# Minibinder variants against a deazaflavin-dependent oxidoreductase

The target is a nitroreductase family deazaflavin-dependent oxidoreductase from Actinomycetes.

Target sequence: MRGPIQNALRVFTRTMRPVALRSAGKEGSGTSVVRHVGRRSGRTYETPVIAARHDDQFLIALPYGERTDWLKNVLGKGSAAIVASGHTYEVDQPEVIPMAEATAYFRPREQRMHRQFHVETALRVRQQPEAHP

Starting binder sequence: MPEAEQLAEDKRAALREFAAIYRLFRSDPGARREFQRAKYLLFLVLRALDPDDDPVPDDDVDLEAFFERLIDDLESGDDEAYIDRQIDEFLAQQ

The two are predicted to dock like this:
Amino acid sequence: MRGPIQNALRVFTRTMRPVALRSAGKEGSGTSVVRHVGRRSGRTYETPVIAARHDDQFLIALPYGERTDWLKNVLGKGSAAIVASGHTYEVDQPEVIPMAEATAYFRPREQRMHRQFHVETALRVRQQPEAHP
Amino acid sequence: MPEAEQLAEDKRAALREFAAIYRLFRSDPGARREFQRAKYLLFLVLRALDPDDDPVPDDDVDLEAFFERLIDDLESGDDEAYIDRQIDEFLAQQ
Repeated sequence: MRGPIQNALRVFTRTMRPVALRSAGKEGSGTSVVRHVGRRSGRTYETPVIAARHDDQFLIALPYGERTDWLKNVLGKGSAAIVASGHTYEVDQPEVIPMAEATAYFRPREQRMHRQFHVETALRVRQQPEAHP
Repeated sequence: MPEAEQLAEDKRAALREFAAIYRLFRSDPGARREFQRAKYLLFLVLRALDPDDDPVPDDDVDLEAFFERLIDDLESGDDEAYIDRQIDEFLAQQ
């Protein structure tokens, strides 16, 4: 049974996800998109995230912890796509790491946010080499 | 609709929707985890909409004070244009 605030959070999330996805991943946006494949459905889903890029890696904050469906999908498949700054990147080698190892790659404003909201972990993924450049 | 007007409306909608969650948290302060998740989602939405803004204050006290005022204004049935202006001013100050 869910209480009233858990229901309101579910409604807020469902209402705001399309709003966030309207802009996420585009050039100039402050958020990115993880495109991941459902473990049962086989369908592609999109989740808006705060991500940082360093060389061929993306670091994605995990503010809701490690038990979210999107993270399970990425870890289970071992690959995903990241849409960032108007480009789509195929990524693999997902690994959950402490936020302390990732924090320096985020913008200062995002670092403050991660401290304020007690974000403890990040997902590290690696951009796949272009097979046919 | 001009992109700037749509952007402002999307930000206002996000803050208005979050106010409902804040109101429920006031009635059930034991739901801190859920409230923190909602705050992060609000920030994520606002950064998706306008990355040049930094809408989350450094201090939760400022954010909470804003939502206390916003809830009072909404419950009073204040003019929508006045409420929109308060939201716009809050976002501009961050």

All structures and outcomes below come from a structural model, so they are plausible predictions that no experiment has checked.

## L24Y and V45G

Replacing binder L24 with tyrosine and V45 with glycine is strongly disfavored by the calculation relative to the reference, the best design so far and at present the starting binder. Y24 keeps the contact with target I5 and adds A8, but G45 in helix 2 almost loses target M16. Glycine removes nonpolar surface and tends to destabilize helices, which may outweigh the gain, though neither replacement is tested alone.

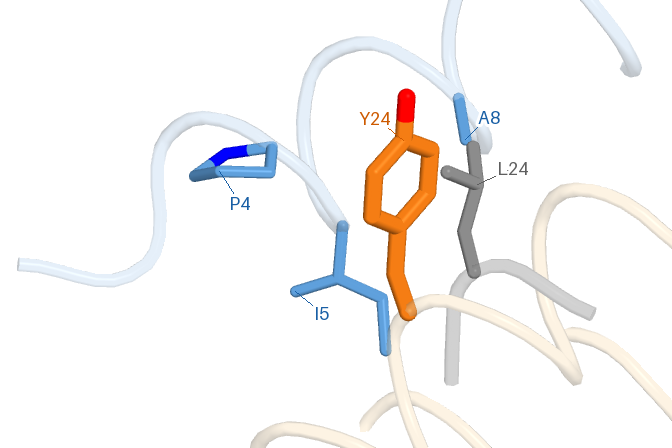
L24Y beside target P4, I5 and A8, with the old side chain gray, the new one orange and target residues blue. Dashes in these pictures mark polar contacts in a single prediction; some don't hold up in repeat predictions, and the text doesn't count them.

## A38L and D54M

The A38L and D54M variant is computed to be highly unfavorable, with no reliable bound structure. In the reference, A38 in helix 2 just grazes target L9 and F12, and loop residue D54 forms salt bridges with target R109 and R112. Leucine may crowd the first site, while methionine cannot pair with the arginines.

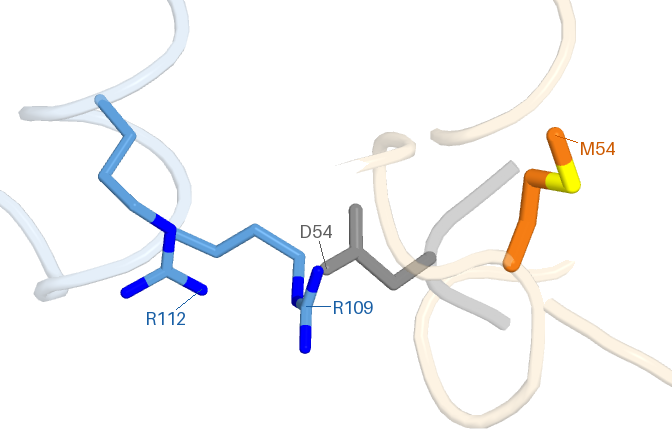
D54M with target R109 and R112.

## A31L, P51L and D60E

The loop replacements A31L, P51L and D60E leave the calculation essentially indifferent. L31 trades target I5 for R2, Q6 and L9, and L51 keeps target S29 but loses G28. E60 gives up a hydrogen bond to target Q116 for salt bridges with R109 and R112. These exchanges appear to balance, and the reference stays.

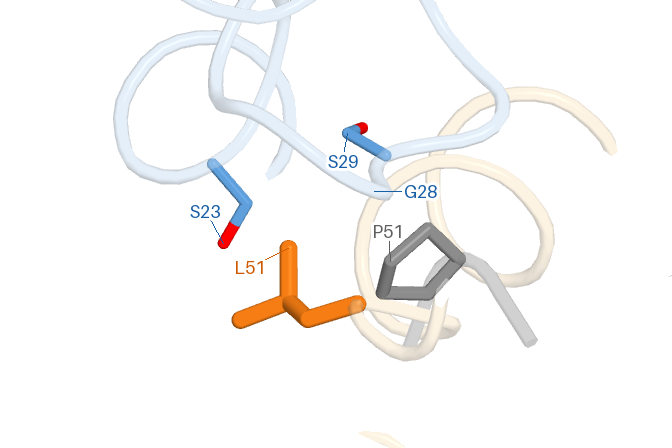
P51L near target S23, G28 and S29, with the old binder laid onto the new pose.

## F25L and A38W

Combining F25L with A38W is heavily disfavored by the calculation, which cannot place the binder with confidence. F25 in helix 1 normally rests against target I5, and leucine would offer less surface there. Tryptophan may be too bulky for position 38, beside target L9 and F12.

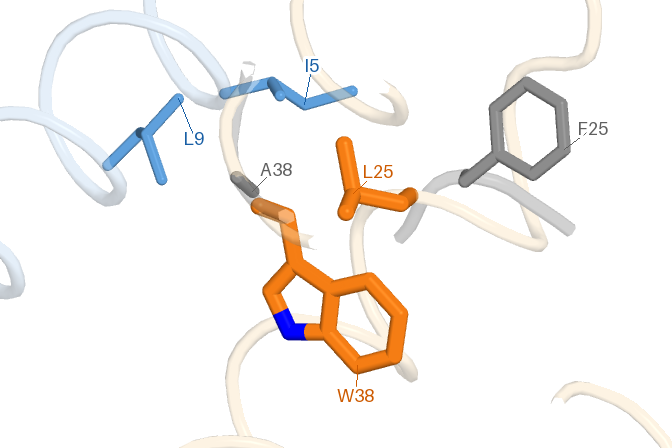
A38W and F25L with target I5 and L9.

## L44W and R47W

L44W and R47W, both in helix 2, are computed to be roughly neutral. W44 keeps target T31, P48 and V49, adds I50 and hydrogen-bonds to T31. W47 spreads across target G30, I50, R107, R109 and E110, giving up the salt bridge to E110 but also the like-charge proximity to those arginines. The broader contact brings no net benefit, so neither is kept.

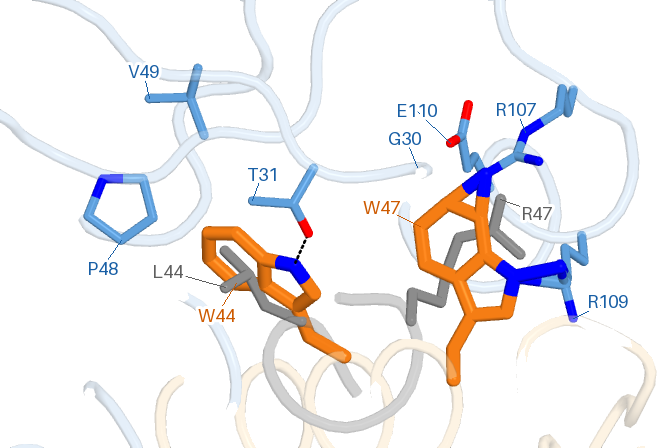
R47W and L44W among target G30, T31, P48, V49, R107, R109 and E110.

## L44T and D52G

The pair L44T and D52G is favored by the calculation and becomes the reference. T44 covers less of the target than leucine, retaining P48 and making a backbone hydrogen bond to T31. In the loop, G52 preserves the backbone hydrogen bond to target R109. Binder Y40 and F43 now reach target I50, and binder L41 gains a backbone hydrogen bond to target Y64. A smaller residue at 44 may let helix 2 seat better, although G52 could also contribute.

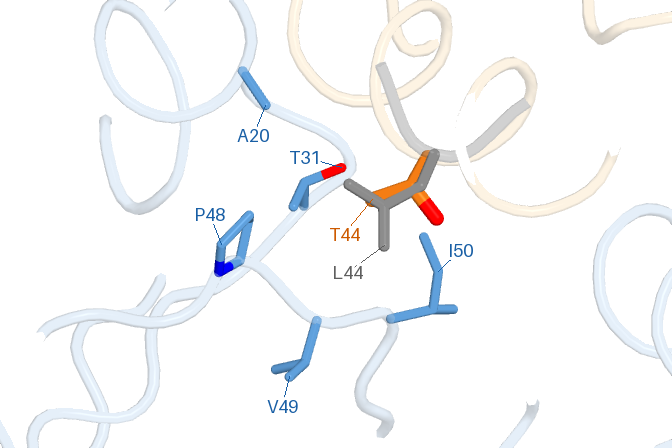
L44T with target A20, T31, P48, V49 and I50.

## L24Q, E34N and D53E

Together, L24Q, E34N and D53E are computed to be unfavorable. Q24 still meets target P4 and I5, but brings a polar amide to nonpolar partners. The shorter N34 in helix 2 loses the hydrogen bond to target Q6, and E53 loses the loop's salt bridge to target R109 despite keeping its charge. Any of these could account for the decline.

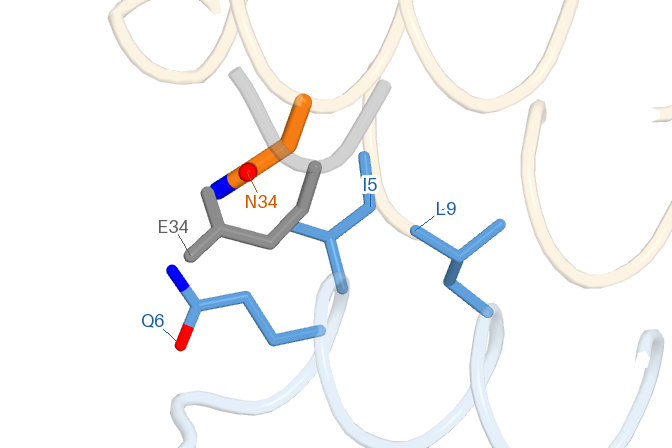
E34N next to target I5, Q6 and L9.

## D28S and Y40H

With D28S and Y40H, the variant is strongly disfavored by the calculation. Loop position 28 has no stable target contact either way, which points toward position 40 in helix 2. Y40 lies among target I50, P63, H114, F117 and V119 and hydrogen-bonds to H114. Histidine retains only P63 and F117, probably being too short to fill this largely hydrophobic site.

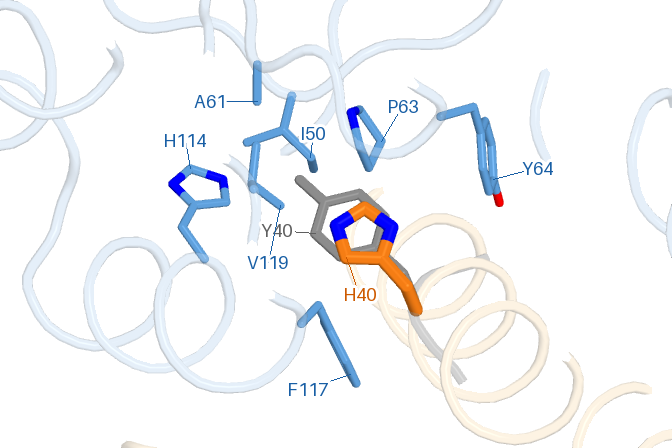
Y40H amid target I50, P63, H114, F117 and V119.

## D10F, F25L and T44G

Introducing D10F, F25L and T44G is computed to be very unfavorable, and no dependable complex emerges. F10 cannot form the salt bridge from helix 1 to target R22, L25 shrinks a side chain near target I5, and G44 removes the one touching target P48. Glycine may also loosen helix 2, but the causes cannot be separated.

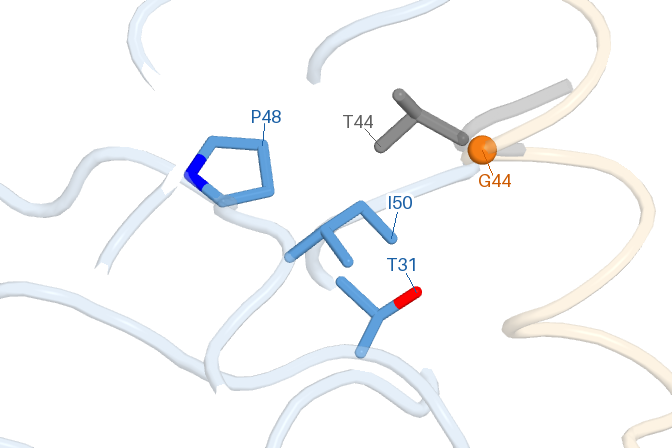
T44G with target T31, P48 and I50.

## A38I and P55D

A38I with P55D is disfavored by a wide margin. I38 makes fuller contact with target L9 and F12 than alanine does, while D55 loses proline's slight touch on target R109. Binder L24 and A31 both come away from target I5, and binder E17 from target T15. The extra bulk at 38 plausibly displaces its neighbors, consistent with the leucine and tryptophan variants.

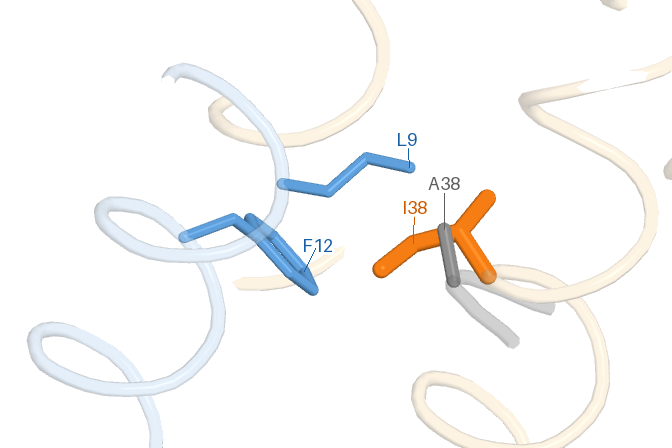
A38I facing target L9 and F12.

## F25H and R33K

The calculation disfavors F25H with R33K. Like phenylalanine in the reference, H25 only brushes target I5, and position 33 in helix 2 makes no lasting target contact before or after. Elsewhere, binder R37 loses its hydrogen bond to the backbone of target Y64. The replaced residues' own contacts do not explain the result.

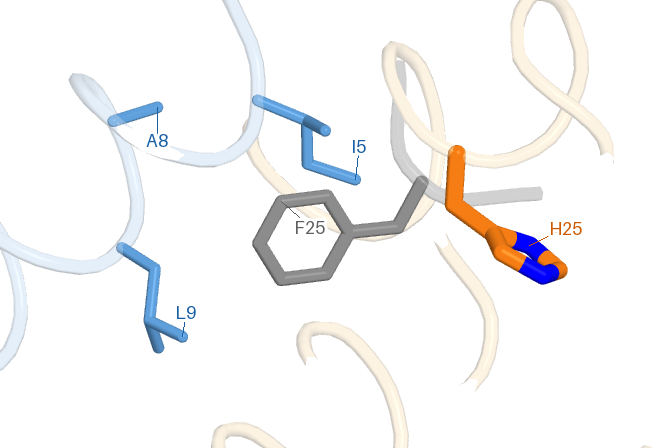
F25H near target I5, A8 and L9.

## D28N, R37Q and G52Y

D28N, R37Q and G52Y are computed to be unfavorable as a set. N28 gains a contact with target I5. Q37 in helix 2 stays against target L9 and Y64 but lacks arginine's hydrogen bond to the Y64 backbone. Y52 loses the backbone hydrogen bond to target R109 and only skims G28, suggesting that this loop accommodates a large ring poorly.

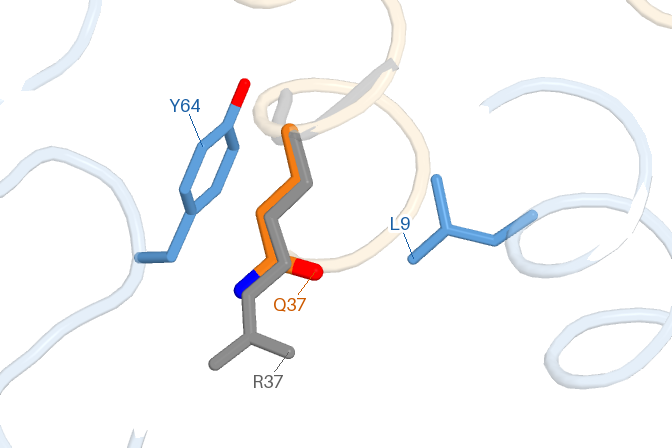
R37Q with target L9 and Y64.

## E17K, Y40M and P55A

The variant carrying E17K, Y40M and P55A is disfavored by the calculation. K17 in helix 1 keeps target F12 and T15 and adds M16, while A55 has no persistent partner. M40, like histidine earlier, holds only target P63 and F117 and loses the hydrogen bond to H114. Hydrophobicity alone seems a poor substitute for tyrosine's ring and hydroxyl.

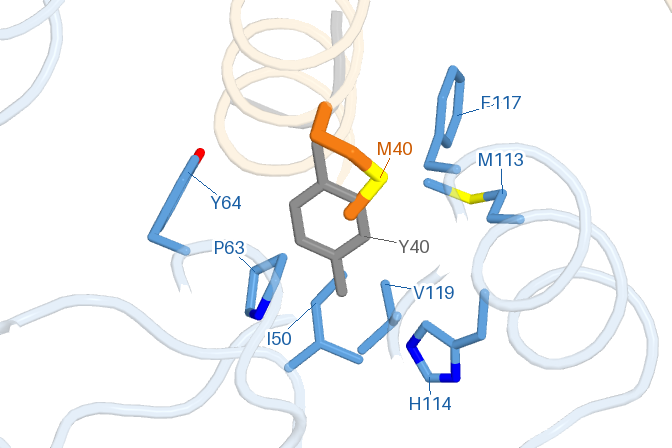
Y40M among target I50, P63, H114, F117 and V119.

## A14W, A38I and R47N

A14W, A38I and R47N together are computed to be severely unfavorable, leaving the binding mode unresolved. A14 in helix 1 and A38 both sit near target F12, where larger residues may not fit. N47 also lacks the charge and reach with which arginine pairs with target E110. The neutral tryptophan variant suggests that losing this salt bridge is not enough to explain the result.

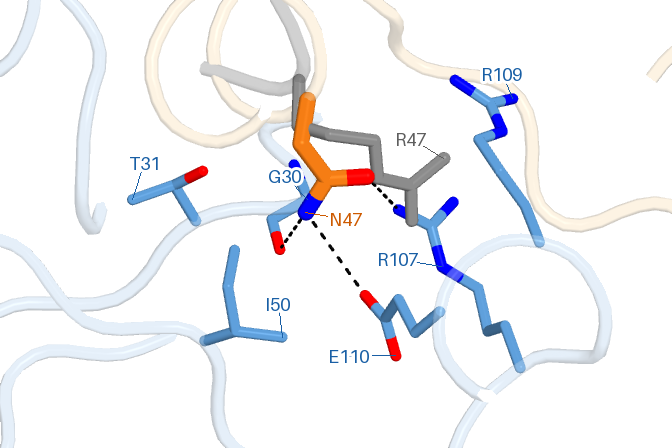
R47N with target G30, I50, R107, R109 and E110.

## R37Q, L41F and D54A

The combination of R37Q, L41F and D54A is computed to be favorable, and all are carried forward. In helix 2, F41 keeps leucine's contacts with target F12 and T13 and extends to M16, R17 and Y64, a patch whose aromatic and long side chains suit a flat ring. Q37 again lies against target L9 and Y64, and A54 remains marginal to target R109. Since R37Q also appears in a disfavored variant, F41 is the likeliest contributor, though it is not isolated.

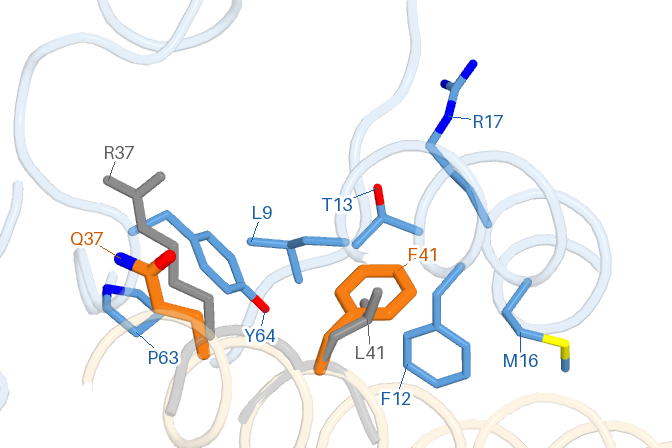
L41F and R37Q with target L9, F12, T13, M16, R17 and Y64.

## Q36N and F41K

Q36N with F41K is sharply disfavored by the calculation. N36 in helix 2 still touches target F117. K41 hydrogen-bonds to target T13 and contacts L9, F12 and Y64, but gives up M16 and R17. The new bond probably cannot repay losing the ring and placing a charge in mostly nonpolar surroundings.

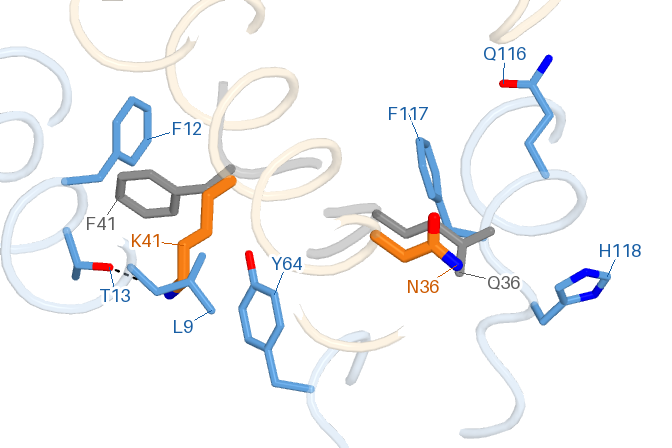
F41K and Q36N with target L9, F12, T13, Y64 and F117.

## F43Y and D53A

F43Y and D53A are favored by the calculation, giving a new reference. Y43 in helix 2 keeps the ring against target I50, E110 and M113 and adds hydrogen bonds to R107 and E110. A hydroxyl suits this border between nonpolar and charged surface. A53 replaces a faint contact with target R109 with a backbone hydrogen bond to R107, so either replacement may help. Binder Q36 and Q37 also gain hydrogen bonds to the backbones of target Q116 and P63, respectively.

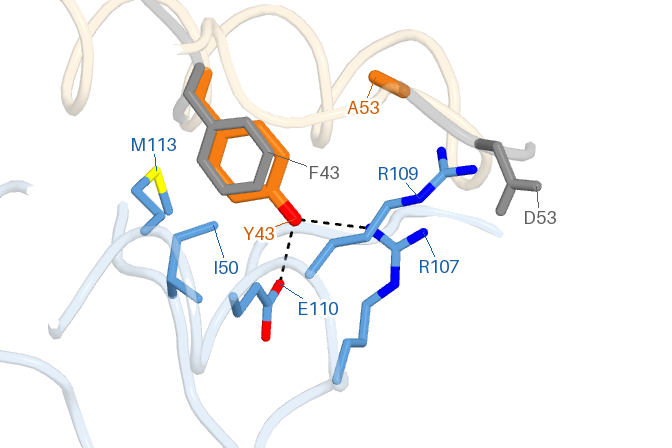
F43Y and D53A with target I50, R107, R109, E110 and M113.

## A13Q, V56E and P57D

Making A13Q, V56E and P57D is computed to be unfavorable. Q13 in helix 1 makes firmer contact with target M16, but in the loop E56 loses valine's light contact with target F117, and D57 only approaches target R109. Binder F25 also leaves target A8 and L9. Neither new acid finds a salt bridge, and removing proline may loosen the loop.

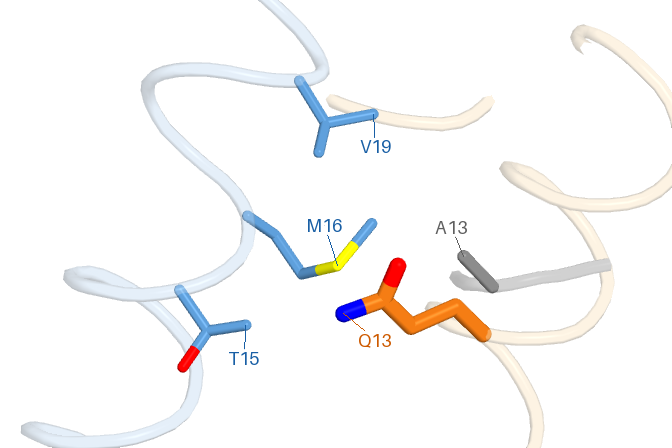
A13Q beside target T15, M16 and V19.

## The resulting design

The best design is the reference reached with F43Y and D53A, which also carries R37Q, L41F, L44T, G in place of D52, and D54A. It is strongly favored over the starting binder, and its interface is predicted with confidence.

Final binder sequence: MPEAEQLAEDKRAALREFAAIYRLFRSDPGARREFQQAKYFLYTVLRALDPGAAPVPDDDVDLEAFFERLIDDLESGDDEAYIDRQIDEFLAQQ

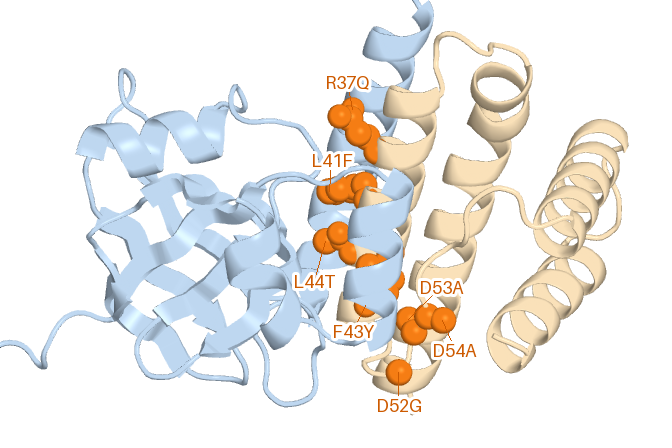
The whole final complex, with the target pale blue, the binder pale orange and side chains that differ from the start as orange spheres.

## What the predictions favor against this target

Binder helix 2 carries most of the modelled interface. The predictions favor tyrosine at 40, filling the site around target P63, H114 and F117; phenylalanine at 41, against target F12, M16 and Y64; and tyrosine at 43, linking target I50 with R107 and E110. Compact threonine suits 44, near target T31 and P48, and nonpolar V45 covers target M16. Binder R47 pairs with target E110, though tryptophan appears tolerated there.

In helix 1, the favored designs keep hydrophobic F18, I21, L24 and F25 along the target helix bearing I5 and F12, with D10 paired to target R22. Small, uncharged residues at binder 52 to 54 are accommodated despite the nearby target arginines.

The calculation argues against enlarging binder A38, substituting histidine or methionine for Y40, placing lysine at 41, putting glycine at 44 or 45, and exchanging F25 for leucine or histidine. Each of these preferences is inferred from variants with several replacements at once.